Minibinder substitutions against a Mycoplasmatota DNA methylase

Target, a DNA methylase from Mycoplasmatota: MIRIISGNYRRAVIKNPEFSVVRPMSDRCRESIFSQLQFEIPNSKVLDLFAGTGAIGLEASSRGAKKVVASELNQQAYQNIVDFCKKYNVKKYEIFNKNAIFLLNDLSGQKFDFIFLDPPHAEEEITKKCFLKIAKNNLLEESGIIIYKTNLGSKLIPKFFSIEKIKKYAKNTVFFLRFNNEAKDE

Starting binder: ETLRELLRRLQGRSRAEQFEEINAFLAEEYDKAEYFTRQDLDSLEARTGGDPDRQFEEIRDAI

Structure prediction before any mutation:
Amino acid sequence: MIRIISGNYRRAVIKNPEFSVVRPMSDRCRESIFSQLQFEIPNSKVLDLFAGTGAIGLEASSRGAKKVVASELNQQAYQNIVDFCKKYNVKKYEIFNKNAIFLLNDLSGQKFDFIFLDPPHAEEEITKKCFLKIAKNNLLEESGIIIYKTNLGSKLIPKFFSIEKIKKYAKNTVFFLRFNNEAKDE
Amino acid sequence: ETLRELLRRLQGRSRAEQFEEINAFLAEEYDKAEYFTRQDLDSLEARTGGDPDRQFEEIRDAI
């Protein structure tokens, strides 16, 4: 059972699709991430590119994010998030049934304080393209952080992002990435 | 038929036809079923104005 941990929608239950096309992040992992960000999430702008069950973006919204934009390619997972938002009257949260690359192209001109990047690990090329699009379309605030969850280590992280923090959880690593201003000059 | 040729053939066709044929093509030729949604088609049209060469570039980047 997946539920919102804290904030306006605390204890609200998130539906996990049968034969999950999306592997949900554990409550412990999600709590650890949001504990790290607890003073910055209120009034922040958040992008959740591979929303899955919606747990990350909905948690951010529950904890007072000013704006959450999310995308989920799987139609059923997308609909479950839509239904959740309707049931709990979630505001300042937009979920799109879009390919992440298409969403990143649509968001040109917007900047986010936090970008969550938790792609399926089989999608290495899409992951690389996401990093490139975030940089090229200037979607990360100067002081912003990408929260990148992977089981591939740092393999796919481009040089124009630097690793500020690493948190390990059993089979996955969460990297906290900041735009590397020194790499821009190269 | 290539993806670029398909997109040229779909110019001016209905959104339903475009969605169905692009998805069928991606599923059959690229093994990328459900990588392209109805909302993706809306985004594609808005950004490219129906230009098939630009449509090709955007779809290629997304699959």

Every structure and outcome below was computed, and none was measured in an assay.

1. The mutant K32V, Y35H, L44V, I63K had far lower predicted affinity than the starting design, which remained the template. In the template, binder Tyr35 hydrogen-bonded to and packed against target Glu123, while its backbone bonded to target Asn99. Binder Leu44 rested on target Phe102, whereas binder Lys32 and Ile63 made little or no contact. The mutant could not be placed reliably. Shrinking two packing side chains may have been responsible, but no substitution was isolated.

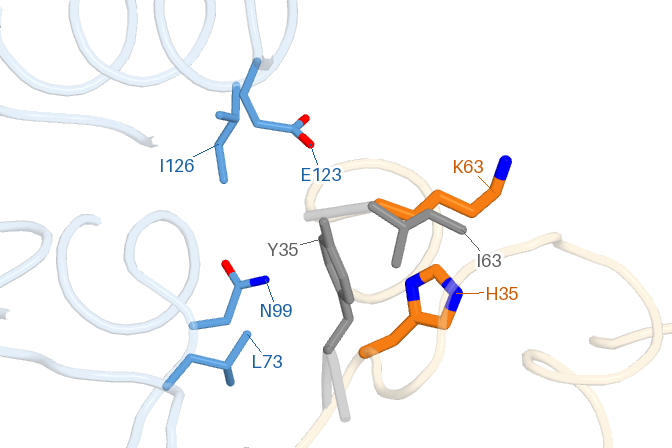
Y35H and I63K near target Leu73, Asn99, Glu123 and Ile126, with old side chains gray, new ones orange and target residues blue. Only one of the repeated predictions is pictured each time, with dashes for its possible hydrogen bonds; a bond that most other predictions lack is treated as absent in the text.

2. For E45L, the predicted effect on binding was favorable, and this mutant became the template. Neither glutamate nor leucine at this helix 3 position held a contact with the target, and binder Gln39 lost its packing against target Phe96. The contacts did not explain the gain.

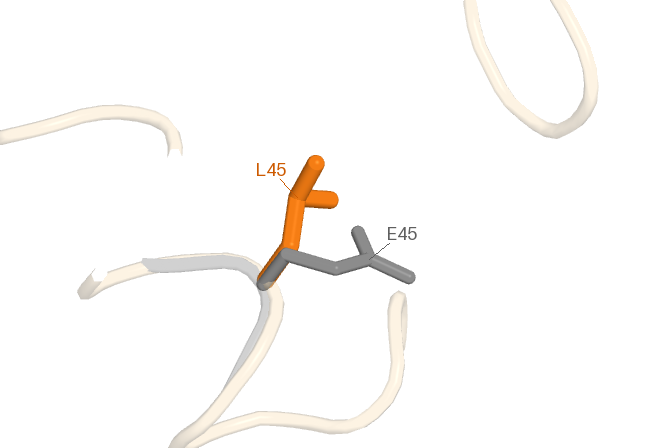
E45L, with no target residue near enough to draw.

3. F36M was predicted to roughly preserve affinity, and the template was kept. Binder Phe36 had leaned on target Phe102 from a loop, and Met36 did likewise, although binder Ser43 lost its hydrogen bond to target Lys98. A flexible hydrophobic side chain apparently served about as well as an aromatic ring here.

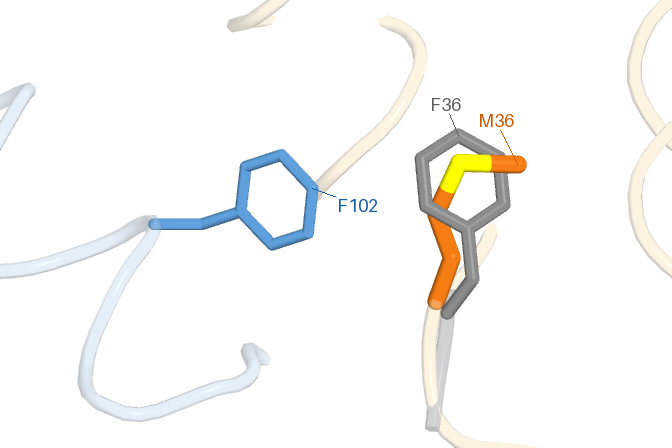
F36M beside target Phe102.

4. Modelled binding after F36W, L44A and E58M was far weaker, and the mutant was dropped. Binder Phe36 and Leu44 had both covered target Phe102, and binder Glu58 had hydrogen-bonded to target Asn105. No dependable complex emerged. Enlarging one partner of Phe102 while truncating another could have spoiled the fit around its ring, though E58M may also have contributed.

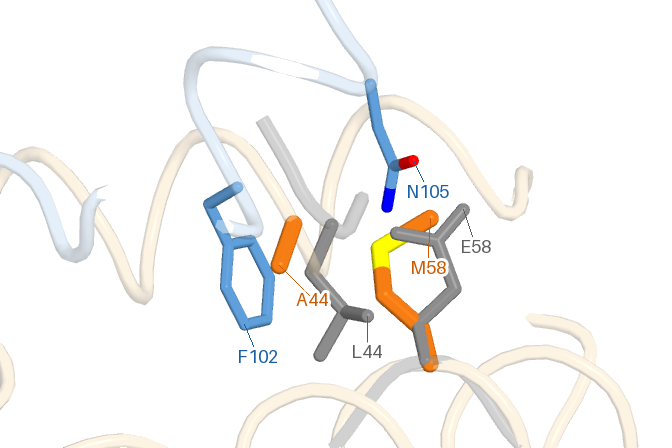
E58M and L44A on the template's pose, with target Phe102 and Asn105.

5. L7M, F56A and R60E together appeared to boost predicted binding and were carried forward. Binder positions 7 and 56 had no lasting target contact before or after. The backbone of binder Arg60 had hydrogen-bonded to target Lys129, which Glu60 only grazed. An acid might suit the surroundings of that lysine better than an arginine, but no new bond accounted for the gain, and the credit belonged to the set.

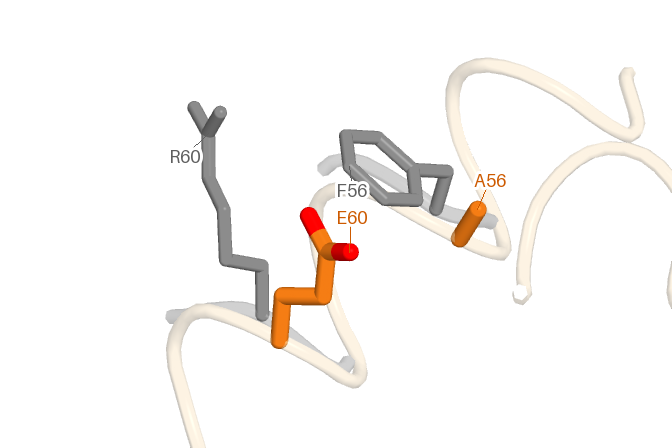
R60E and F56A, with no target residue in drawing range.

6. Introducing Y35E lowered computed binding, so the template kept its tyrosine. Binder Glu35 retained the backbone bond to target Asn99 but lost the hydrogen bond and packing with target Glu123, instead setting one negative charge near another. Binder Ala62 also lost its backbone bond to Asn99. Repulsion and the missing ring probably both mattered.

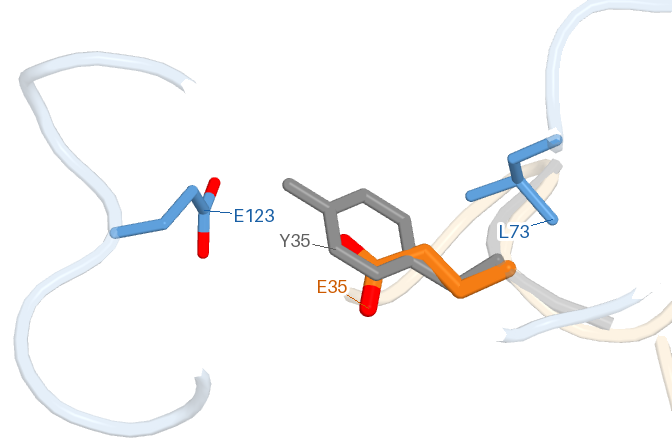
Y35E near target Leu73 and Glu123.

7. With K32Q, E58D, D61N and I63E on the binder, predicted affinity decreased sharply, and the template stood. Binder Asp61 had formed a salt bridge with target Lys133 and a backbone hydrogen bond to target Lys129, while the other three residues had only brushed the target. The mutant's placement was uncertain. Neutralizing Asp61 was a plausible cause, since an amide cannot form a salt bridge, but D61N was never tested alone.

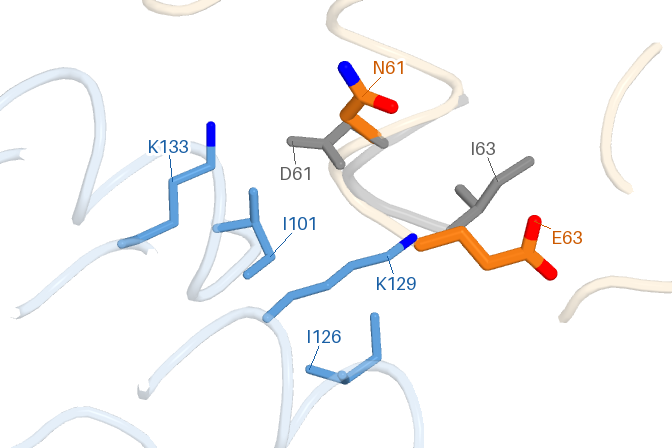
I63E and D61N on the template's pose, with target Ile101, Ile126, Lys129 and Lys133.

8. For E28R, Y35R, D40S and E58M, the computed effect on binding was strongly unfavorable, and none was kept. Binder Asp40 had nestled against target Lys98, Asn99 and Phe102, hydrogen-bonding to the Asn99 backbone. Binder Tyr35 had engaged target Glu123, whereas binder Glu58 was marginal and Glu28 made no stable contact. No trustworthy binding mode was found, perhaps because two central residues changed at once.

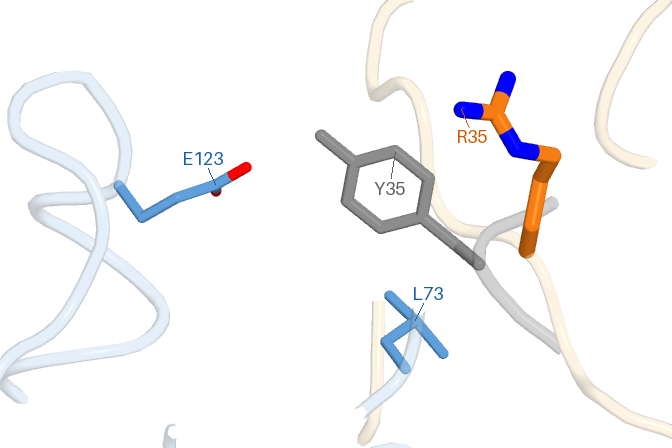
Y35R on the template's pose, with target Leu73 and Glu123.

9. E58M alone was predicted to reduce affinity and was not adopted. Binder Glu58 had lightly touched target Phe102 and Asn105, while Met58 packed against Phe102. The added hydrophobic contact thus brought no net benefit, possibly because a polar or acidic group suited this edge better. The loss was smaller than in mutants 4 and 8, suggesting that their other substitutions had added harm.

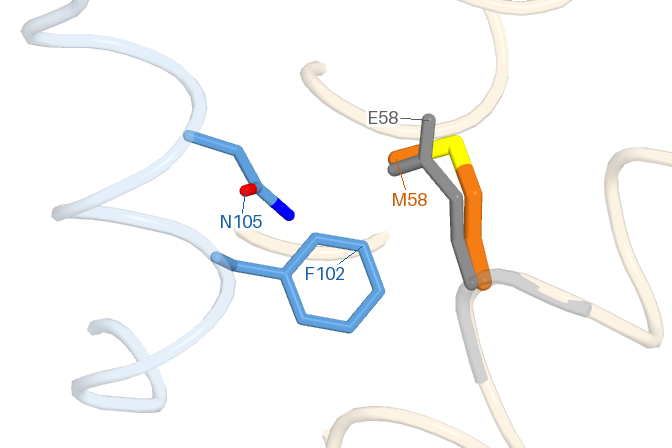
E58M near target Phe102 and Asn105.

10. Predicted binding after S14P was about the same, and the template retained serine. This binder loop position had no persistent target contact with either residue, and it seemed to tolerate the more restricted backbone of proline.

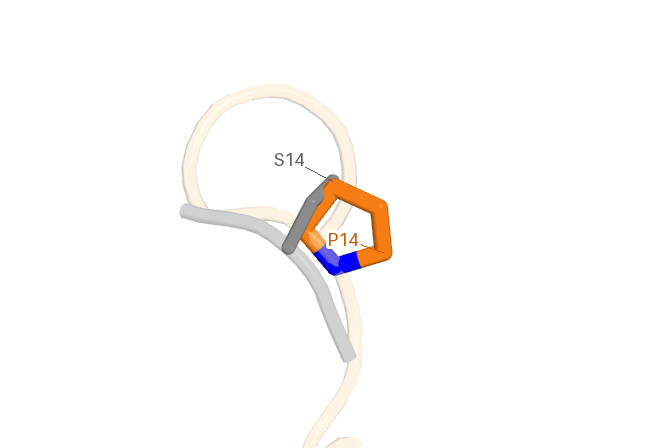
S14P, with no target residue close enough to show.

11. D40I appeared to compromise modelled binding severely and was discarded. Binder Asp40 had fitted against target Lys98, Asn99 and Phe102, but the Ile40 mutant had no reliable position on the target. The branched, nonpolar side chain of isoleucine cannot accept a hydrogen bond, so losing the link to the Asn99 backbone was a likely cause.

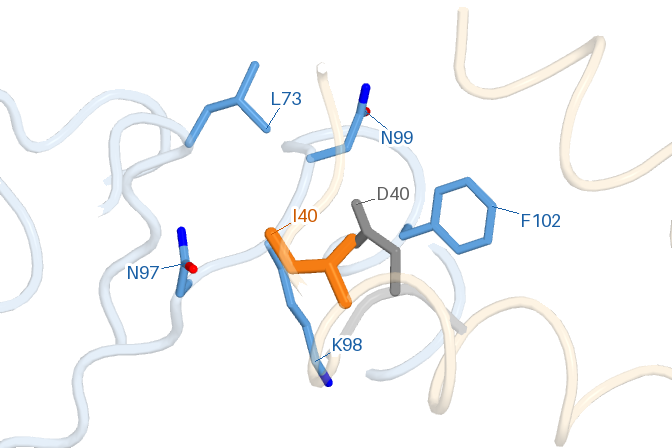
D40I on the template's pose, with target Leu73, Asn97, Lys98, Asn99 and Phe102.

12. Introducing D40S greatly lowered predicted binding, and binder Asp40 stayed. Again the complex could not be modelled with confidence. Serine is polar, but it is uncharged and was probably too short to reproduce the packing and the bond to the backbone of target Asn99. Together with D40I, this suggested a need for the reach and carboxylate of aspartate. D40S could also have accounted for much of the loss in mutant 8.

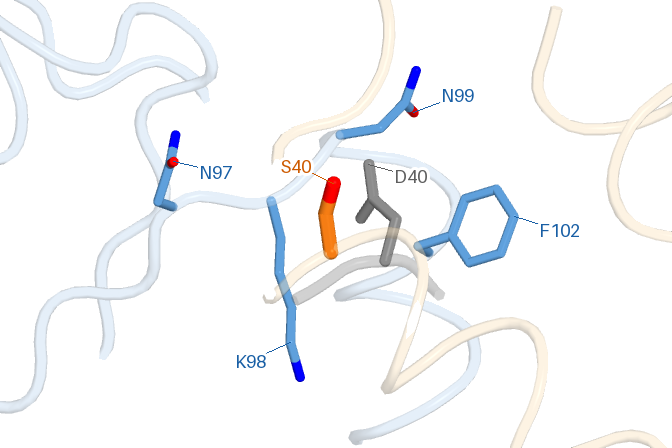
D40S on the template's pose, with target Asn97, Lys98, Asn99 and Phe102.

13. The mutant L41F, D53E, A56F, E60K had decreased predicted affinity relative to the template and was set aside. Binder positions 41, 53 and 56 stayed off the interface, and Lys60 skimmed target Lys129 as Glu60 had. Binder Tyr35 gained packing against target Leu73, so the contacts offered no reason for the decline. Restoring Phe56 and a positive charge at position 60 may have undone the gain of mutant 5.

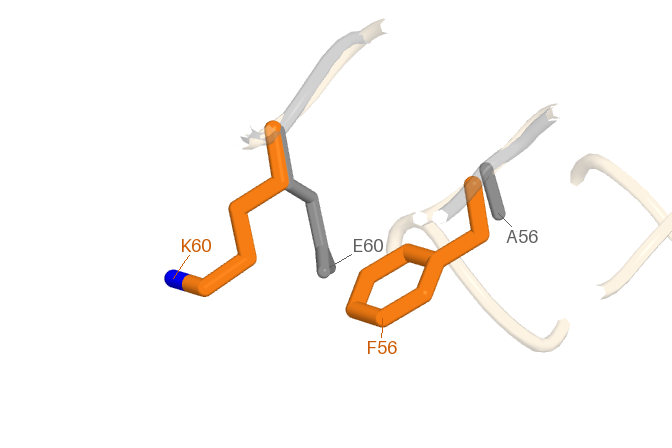
E60K and A56F, with no target residue near enough to draw.

14. For R15E, N23R, D51E and R54A, the predicted effect on binding was favorable, and all four entered the template. None of these positions held a target contact before or after. Elsewhere, binder Arg47 regained a hydrogen bond to the backbone of target Phe102, seen in the starting design. An indirect effect through the fold or the more negative net charge was possible, but no single substitution could be credited.

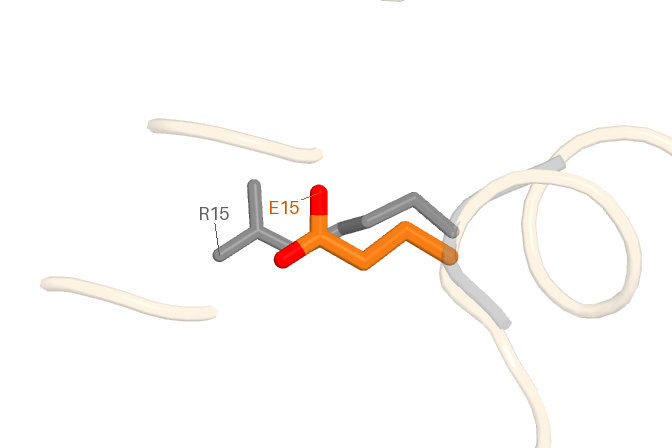
R15E, with no target residue in drawing range.

15. E34N, Q39M, E58R and A62S were predicted to reduce affinity greatly, leaving the template unchanged. Binder Gln39 had hydrogen-bonded to target Tyr78 and the Asn97 backbone, and binder Ala62 had tucked against target Ile101 and Phe102. Binder Glu34 and Glu58 made only glancing contacts. The mutant yielded no credible complex. Methionine lacks the amide of glutamine, and serine would bring a hydroxyl to a hydrophobic patch, so either might have hurt, as might the charge changes.

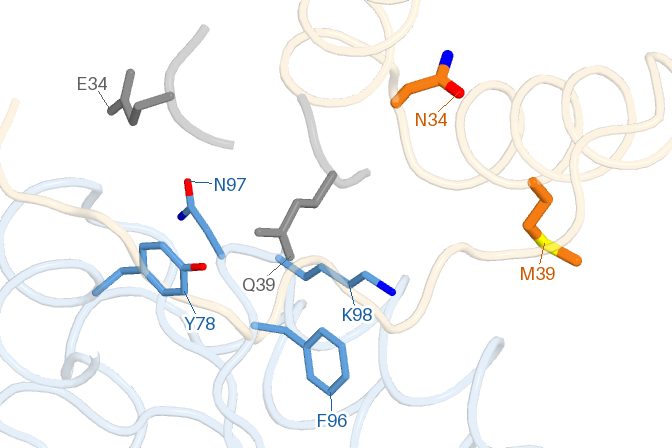
Q39M and E34N on the template's pose, with target Tyr78, Phe96, Asn97 and Lys98.

16. Computed binding after Q55S was far weaker, and the substitution was not kept. Binder Gln55 had no sustained target contact, yet the mutant could not be positioned reliably. The contacts left this unexplained. Gln55 may have helped hold helix 4, which carried binder Asp61 and Ala62.

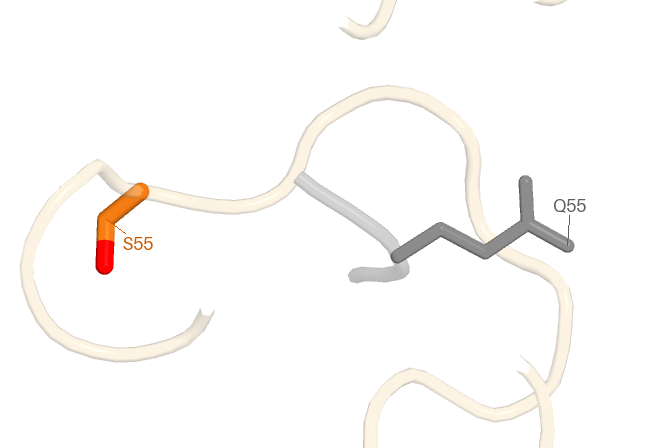
Q55S on the template's pose, with no target residue close enough to show.

The best design was mutant 14, carrying L7M, R15E, N23R, E45L, D51E, R54A, F56A and R60E. Its predicted binding was far better than that of the starting design, and its interface was modelled with confidence.

Final binder: ETLRELMRRLQGRSEAEQFEEIRAFLAEEYDKAEYFTRQDLDSLLARTGGEPDAQAEEIEDAI

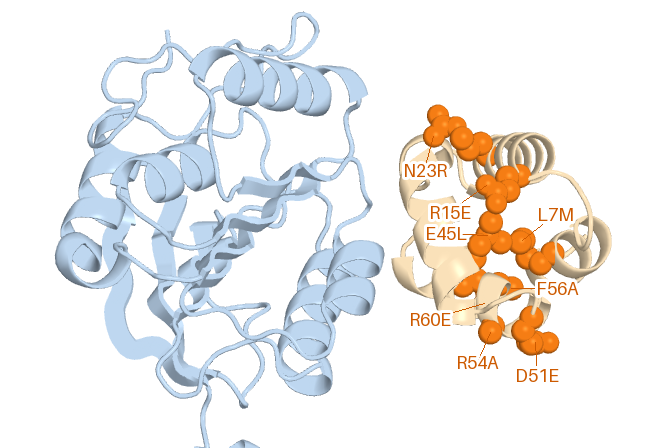
The whole final complex, with the target pale blue, the binder pale orange and side chains that differ from the start as orange spheres.

The predictions favored a binder that surrounded target Phe102 with hydrophobic groups: Phe36 (or methionine), Leu44 and the small Ala62. They also favored hydrogen bonds to the target loop from Asn97 to Asn99, made by binder Thr37, Gln39 and especially Asp40, which neither isoleucine nor serine could replace. Around this center, binder Tyr35 offered a ring and a hydrogen bond to target Glu123. Binder Ser43 bonded to target Lys98 and Asp106, binder Arg47 paired with Asp106, and binder Asp61 formed salt bridges with target Lys129 and Lys133. Of these binder positions, only 35, 36 and 40 were tested singly, so the other preferences rested on modelled contacts or combined mutants.

The predictions disfavored glutamate at binder position 35, methionine at 58, serine at 55 and changing several interface residues together. Every gain came from substitutions outside the interface or at its edge, with the central side chains left intact.